# Mutations in a nanobody designed against a streptococcal bacteriocin immunity protein

The target was a bacteriocin immunity protein from Streptococcus, taken as this sequence: MEELLIESLYNLILEKDITDDERLILIRFKNLIKDDTNQGRIIIDLSENIRLLSVENISKGKTLSPKIAEFYKKISKYSEQKKNIARGIVSLGVIR

The starting nanobody, numbered sequentially rather than by an antibody scheme, was: QVQLQESGGGLVQAGGSLRLSCVASGRSLEGMLSVWFRQAPGKERKFVAAILESAIKYAESVKGRFTISRDNAKNTVHLQMNSLKPEDTAVYYCHSYDFDTGEHYWGKGTQVTVSS

Predicted structure:
Amino acid sequence: MEELLIESLYNLILEKDITDDERLILIRFKNLIKDDTNQGRIIIDLSENIRLLSVENISKGKTLSPKIAEFYKKISKYSEQKKNIARGIVSLGVIR
Amino acid sequence: QVQLQESGGGLVQAGGSLRLSCVASGRSLEGMLSVWFRQAPGKERKFVAAILESAIKYAESVKGRFTISRDNAKNTVHLQMNSLKPEDTAVYYCHSYDFDTGEHYWGKGTQVTVSS
């Protein structure tokens, strides 16, 4: 799962049809992935940064580029699954 | 299909407060980009505030006075408007954008009138 999302990130950086702001976010997170062993955390942080860009864009009458929106759907589902698993593990550990 | 219905508008004196609500039916607003716009007579519709999960943005003219929030249990987005000014007078529209379908949804609007 994480490898496929990281591959998509690398391919999107080269995409002609994304904005400069979108590309800069992807490049920053590509560099973080290279320097860190906790790829799951980096993907969660990437989701938050794309959300921040989305609210910024709509204030200017824009939405995310289609390929970025498609990528966001994938990483947001991954991020929610990771959060729910962590919460579930903590709850089970406390109770039983 | 998503239907949006605003409420909470009305007439208020300058310095007063109002709380707008936008209730969605059909589908959950969770995961959607929710936005408040406003339109004064004869003017273009203008951005007021947006929320996507924890990400929030305000127009500079309302920052510090307005607060956007979402109640997922009630499928409702709120706009708390404090320290209202006559220039806040407008029809306020609720808007949602669904990343899964690319669809935009709009409410019919609620009138806010701020008297001096």

All structures and binding effects described here came from computation, not from measurement.

1. Predicted affinity for the target increased following L33I+I56T+E103R, with the starting design as reference. In CDR1, L33 had rested against target I58, whereas I33 reached both I58 and target S54. Binder Y97 also gained a contact with I58. Position 56 in CDR2 only grazed target V55 before and after, and position 103 in CDR3 made no lasting contact. Better packing around I33 was a plausible cause, although no mutation was tested alone. All three were carried forward.

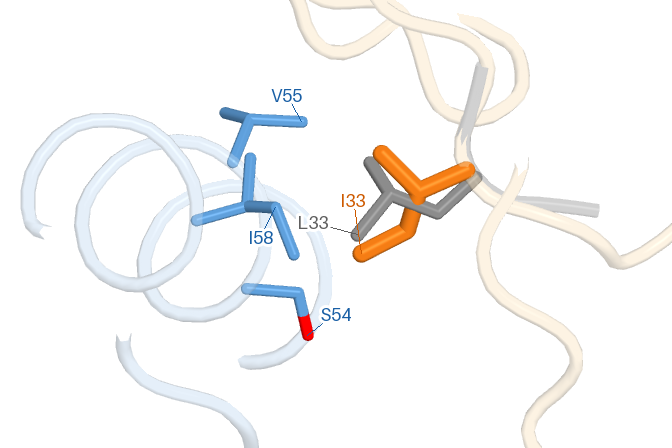
L33I beside target S54, V55 and I58, with the old side chain in gray, the new one in orange and target residues in blue. These views use one predicted model apiece and draw its polar contacts as dashes; the description keeps to bonds found in a majority of the models.

2. Introducing D100W raised predicted binding above that of the best design so far. This CDR3 aspartate had formed a salt bridge with target K73, and the tryptophan instead lay against target Y72 and K73. Its broad ring could cover both an aromatic side chain and the hydrocarbon stem of a lysine, which may have repaid the lost charge pair. Binder F99 exchanged target L64 for A69, while binder I33 lost target I58 and binder L52 lost target Y72. W100 was kept.

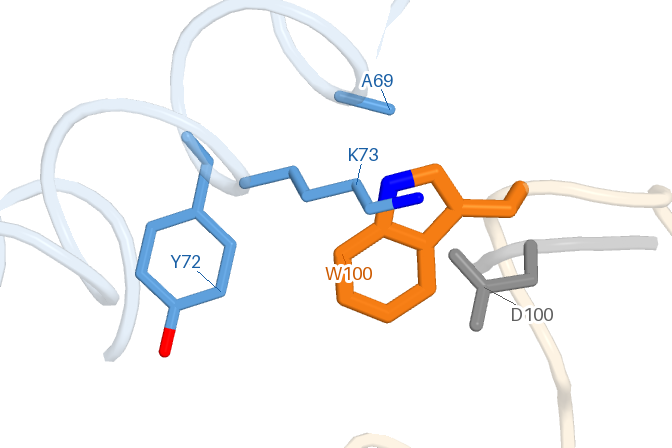
D100W beside target A69, Y72 and K73.

3. S54A+F99Y left the modelled hold on the target looser than in the best design so far. Binder S54 in CDR2 had made a hydrogen bond to target E48, and alanine, lacking the hydroxyl, made no persistent contact. Y99 in CDR3 met target A69 and Y72 just as F99 had. The lost hydrogen bond was the more visible explanation, but a cost from the tyrosine could not be excluded. Neither mutation was retained.

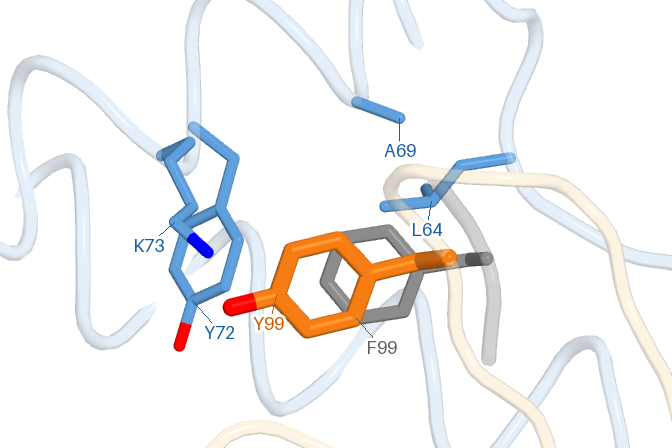
F99Y beside target L64, A69, Y72 and K73.

4. With the best design so far as the baseline, T56N greatly lowered predicted affinity. Binder T56 had only brushed target V55, and the variant could not be placed reliably on the target, so the contacts did not explain the loss. Threonine, like the original isoleucine, is branched at the beta carbon and may have supported the local backbone in a way that asparagine did not. T56 stayed.

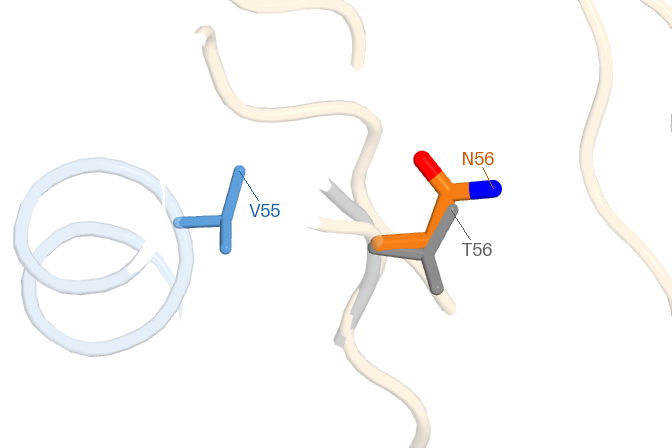
T56N near target V55, with the variant laid onto the earlier design's pose.

5. Incorporating Y97L reduced computed affinity relative to the best design so far. In CDR3, Y97 had packed against target I58 and T63, where a helix gives way to a loop, but leucine scarcely reached either. Hydrophobic character alone was apparently insufficient without the length and flat face of the ring. The tyrosine was retained.

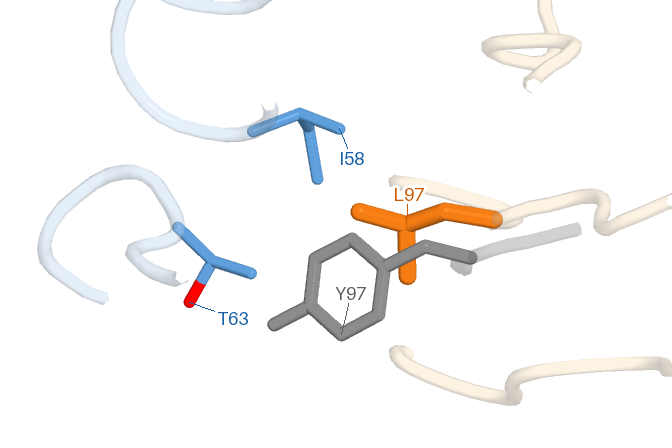
Y97L beside target I58 and T63.

6. When K57Y+W100D+R103Q was put into the best design so far, predicted affinity fell sharply. K57 in CDR2 had lain along target V55, E56 and S59 and formed a salt bridge with E56. W100 had covered target Y72 and K73, while R103 had no stable partner on the target. No dependable binding arrangement emerged. Tyrosine could not supply the lysine's charge, and W100D undid an earlier gain, so both may have contributed. The variant was discarded.

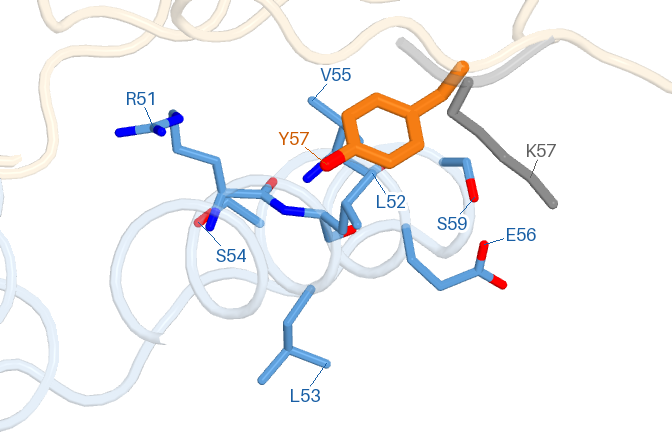
K57Y, superimposed on the earlier design's pose, with nearby target residues including V55, E56 and S59.

7. Predicted affinity following L52F+S54G+F99N stayed about level with the best design so far. Binder L52 in CDR2 had touched target R51, and F52 added target S54 and Y72. Binder G54 lost the hydrogen bond to target E48, and N99 kept target A69 but lost Y72. Elsewhere, binder E53 traded its packing and salt bridge with R51 for a hydrogen bond to Y72, and W100 gained target E70. Gains and losses seemed to cancel, and the mutations were not adopted.

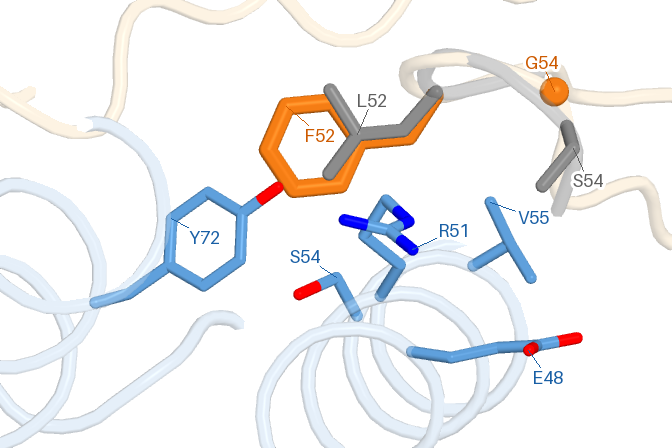
L52F+S54G beside target E48, R51, S54, V55 and Y72.

8. Introducing A50M lowered predicted binding far below that of the best design so far. The methyl group of A50 in CDR2 had sat against target V55, on the face of a helix. The variant gave no trustworthy model of the complex, but a reasonable inference was that methionine needed more room than this close approach allowed. A50 remained.

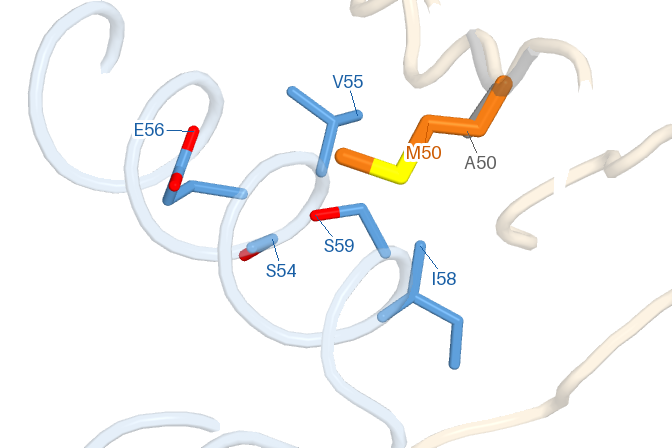
A50M, overlaid on the earlier design's pose, near target S54, V55, E56, I58 and S59.

9. L52Y left the computed grip on the target much looser than in the best design so far. Binder L52 had leaned on target R51, and the position of the variant on the target was uncertain. Phenylalanine had been tolerated in variant 7, so ring size alone was an incomplete explanation. The added hydroxyl may have been poorly accommodated, or a ring may have needed that variant's accompanying mutations. Leucine was kept.

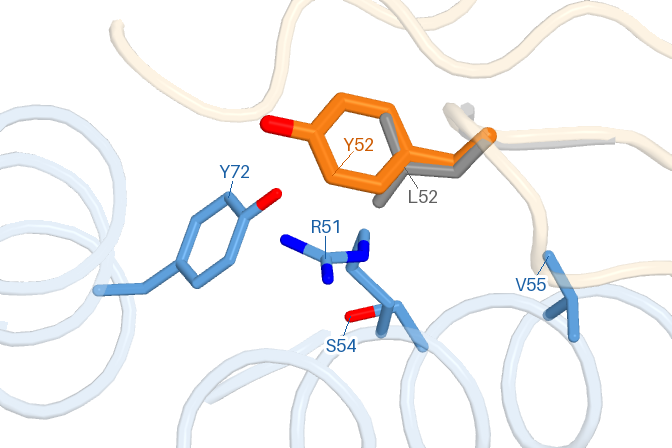
L52Y, placed on the earlier design's pose, near target R51, S54, V55 and Y72.

10. Against the baseline of the best design so far, L52Y+A55V greatly lowered predicted affinity. Binder L52 had contacted target R51, and A55 in CDR2 had nestled among target R51, L52 and V55. The new contacts could not be assigned with confidence. Valine might have crowded the alanine's niche, but L52Y had already caused a large loss alone, so the effect of A55V remained unknown. Both mutations were dropped.

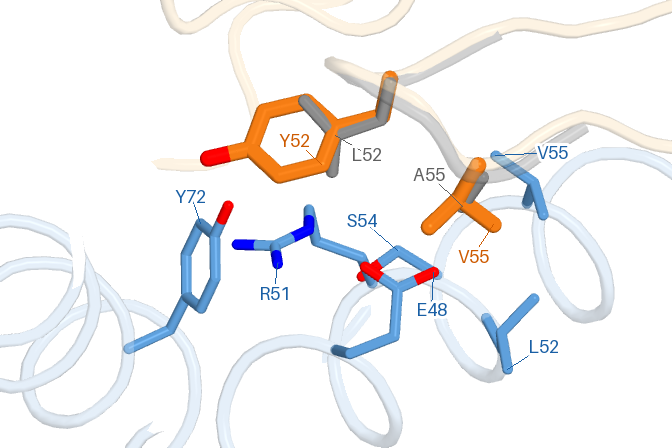
L52Y+A55V, laid onto the earlier design's pose, near target E48, R51, L52, V55 and Y72.

11. Incorporating Y97G severely reduced expected affinity compared with the best design so far. Glycine removed the entire side chain that had spanned target I58 and T63, and no convincing bound arrangement was found. Together with the milder loss from leucine, this suggested that the patch needed a large side chain, although glycine may also have made CDR3 too flexible. Y97 stayed.

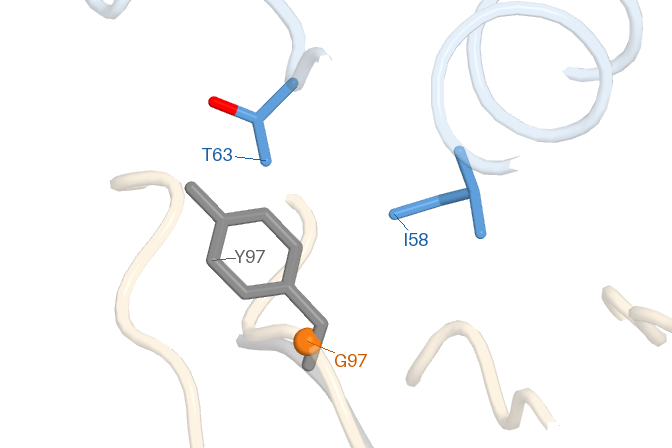
Y97G beside target I58 and T63.

12. When A50G was put into the best design so far, modelled affinity fell steeply. Alanine had packed against target V55, whereas glycine hardly met it. New contacts from binder I33 to target I58 and from binder W100 to target E70 did not compensate. With both methionine and glycine disfavored, position 50 appeared to suit about one methyl group of bulk, and alanine was retained.

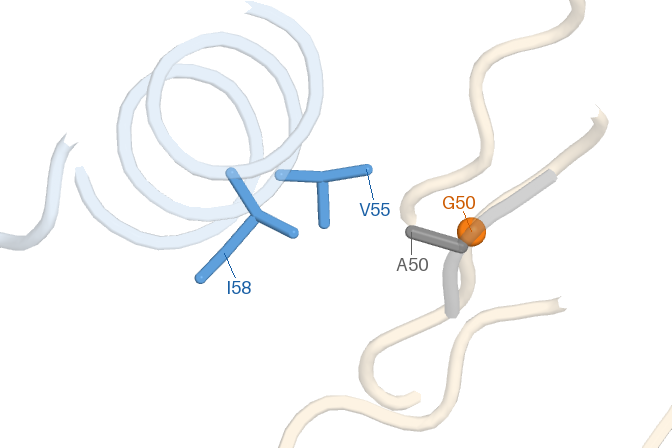
A50G beside target V55 and I58.

13. Predicted affinity decreased greatly following L52S, with the best design so far as reference. A short polar side chain replaced the leucine that had rested on target R51, and the complex could not be modelled with confidence. Serine probably offered too little nonpolar surface to the arginine's stem. A preference for a sizeable, wholly nonpolar residue would also fit the phenylalanine and tyrosine results. The mutation was set aside.

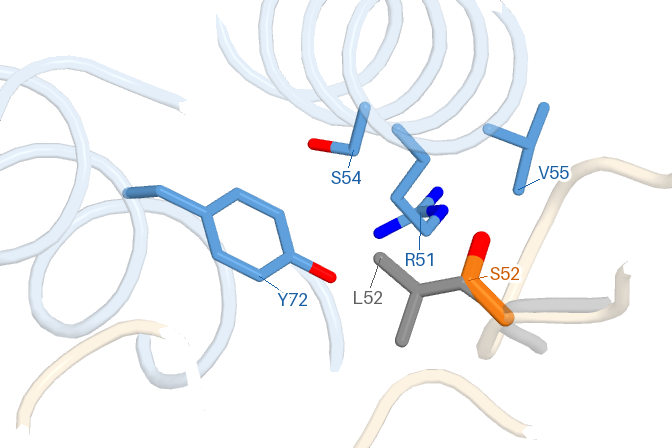
L52S, superimposed on the earlier design's pose, near target R51, S54, V55 and Y72.

14. Introducing F99Q+W100D raised predicted binding over the best design so far. F99 had lain against target A69 and Y72, whereas Q99 made a hydrogen bond to target S54 and packed against target L64. D100 gave up the tryptophan's contact with Y72, stayed against target K73 and restored the salt bridge to it. Because aspartate had been inferior to tryptophan alongside F99, the gain probably came from glutamine or its pairing with aspartate. Both mutations were carried forward.

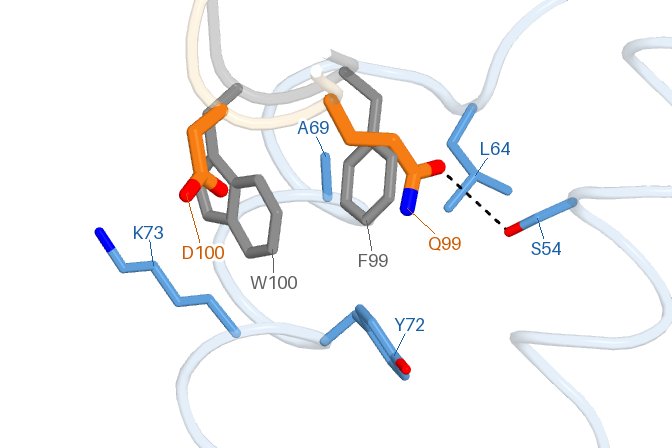
F99Q+W100D beside target S54, L64, A69, Y72 and K73.

15. A50P+S54V+T56I left the predicted hold on the target far looser than in the best design so far, which now carried Q99 and D100. In that design, binder A50 sat against target V55, while binder S54 and T56 only skimmed target R51 and V55, respectively. The variant had no reliable placement. Proline may have distorted the backbone at an already sensitive position, but the three effects could not be separated. None of the mutations was kept.

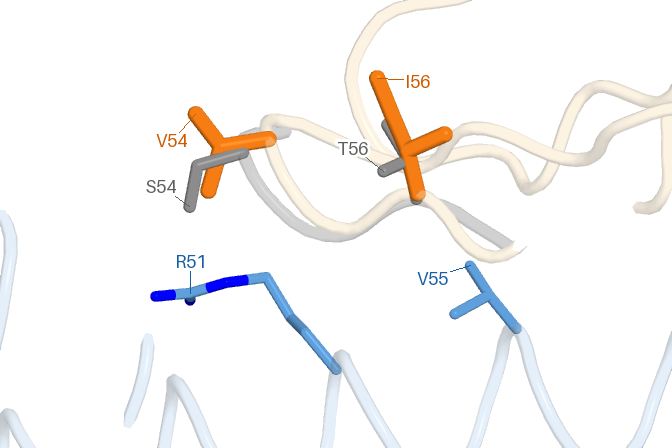
S54V+T56I, overlaid on the earlier design's pose, near target R51 and V55.

16. With the best design so far as the baseline, A55G+T56N+K57R sharply lowered computed affinity. Glycine removed the methyl group that had fitted among target R51, L52 and V55. Arginine preserved the charge that K57 had paired with target E56, but its contacts were unknown because the modelled complex was uncertain. T56N, at a position only lightly touching the target, had already been damaging alone, so neither of the other mutations could be singled out. The variant was rejected.

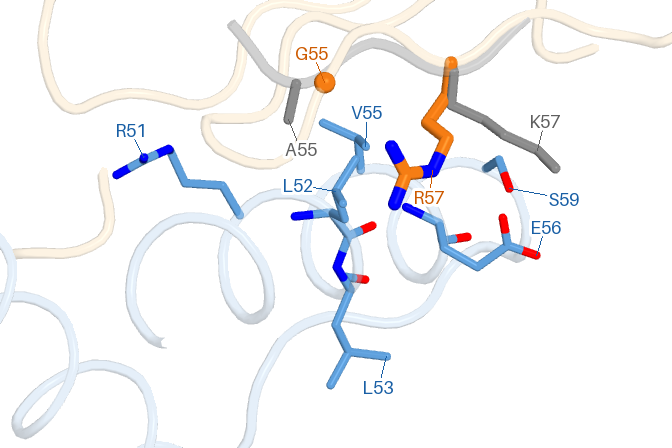
A55G+K57R, placed on the earlier design's pose, near target R51, L52, V55, E56 and S59.

The best design overall was variant 14, which differed from the start by L33I+I56T+F99Q+E103R. It was predicted to bind far better than the starting nanobody, and its interface was modelled with confidence.

Its sequence was: QVQLQESGGGLVQAGGSLRLSCVASGRSLEGMISVWFRQAPGKERKFVAAILESATKYAESVKGRFTISRDNAKNTVHLQMNSLKPEDTAVYYCHSYDQDTGRHYWGKGTQVTVSS

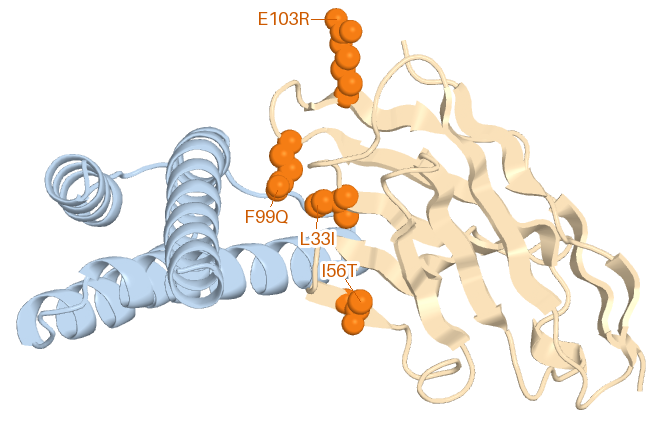
The whole final complex, with the target in pale blue, the binder in pale orange and the side chains that differ from the start as orange spheres.

Taken together, the predictions favored a close fit against the target helix running through R51 to S59. Binder A50 and A55 offered small side chains to target V55, and binder L52 offered a larger nonpolar one to target R51. Binder I33, V35 and F47 added hydrophobic packing on target S54, I58 and S59, respectively, while the aromatic Y97 spanned target I58 and T63.

Around this packing, the favored design placed complementary polar groups. Binder E53, K57 and D100 formed salt bridges with target R51, E56 and K73, respectively, although E53 also lay near the like charge of target E80. Binder Q99 supplied a hydrogen bond to target S54, and Q99 with D100 was preferred to two aromatic residues.

The predictions argued against methionine or glycine at binder position 50, serine or tyrosine at 52, smaller side chains at 97, and asparagine at 56, a position that mattered despite making little contact with the target.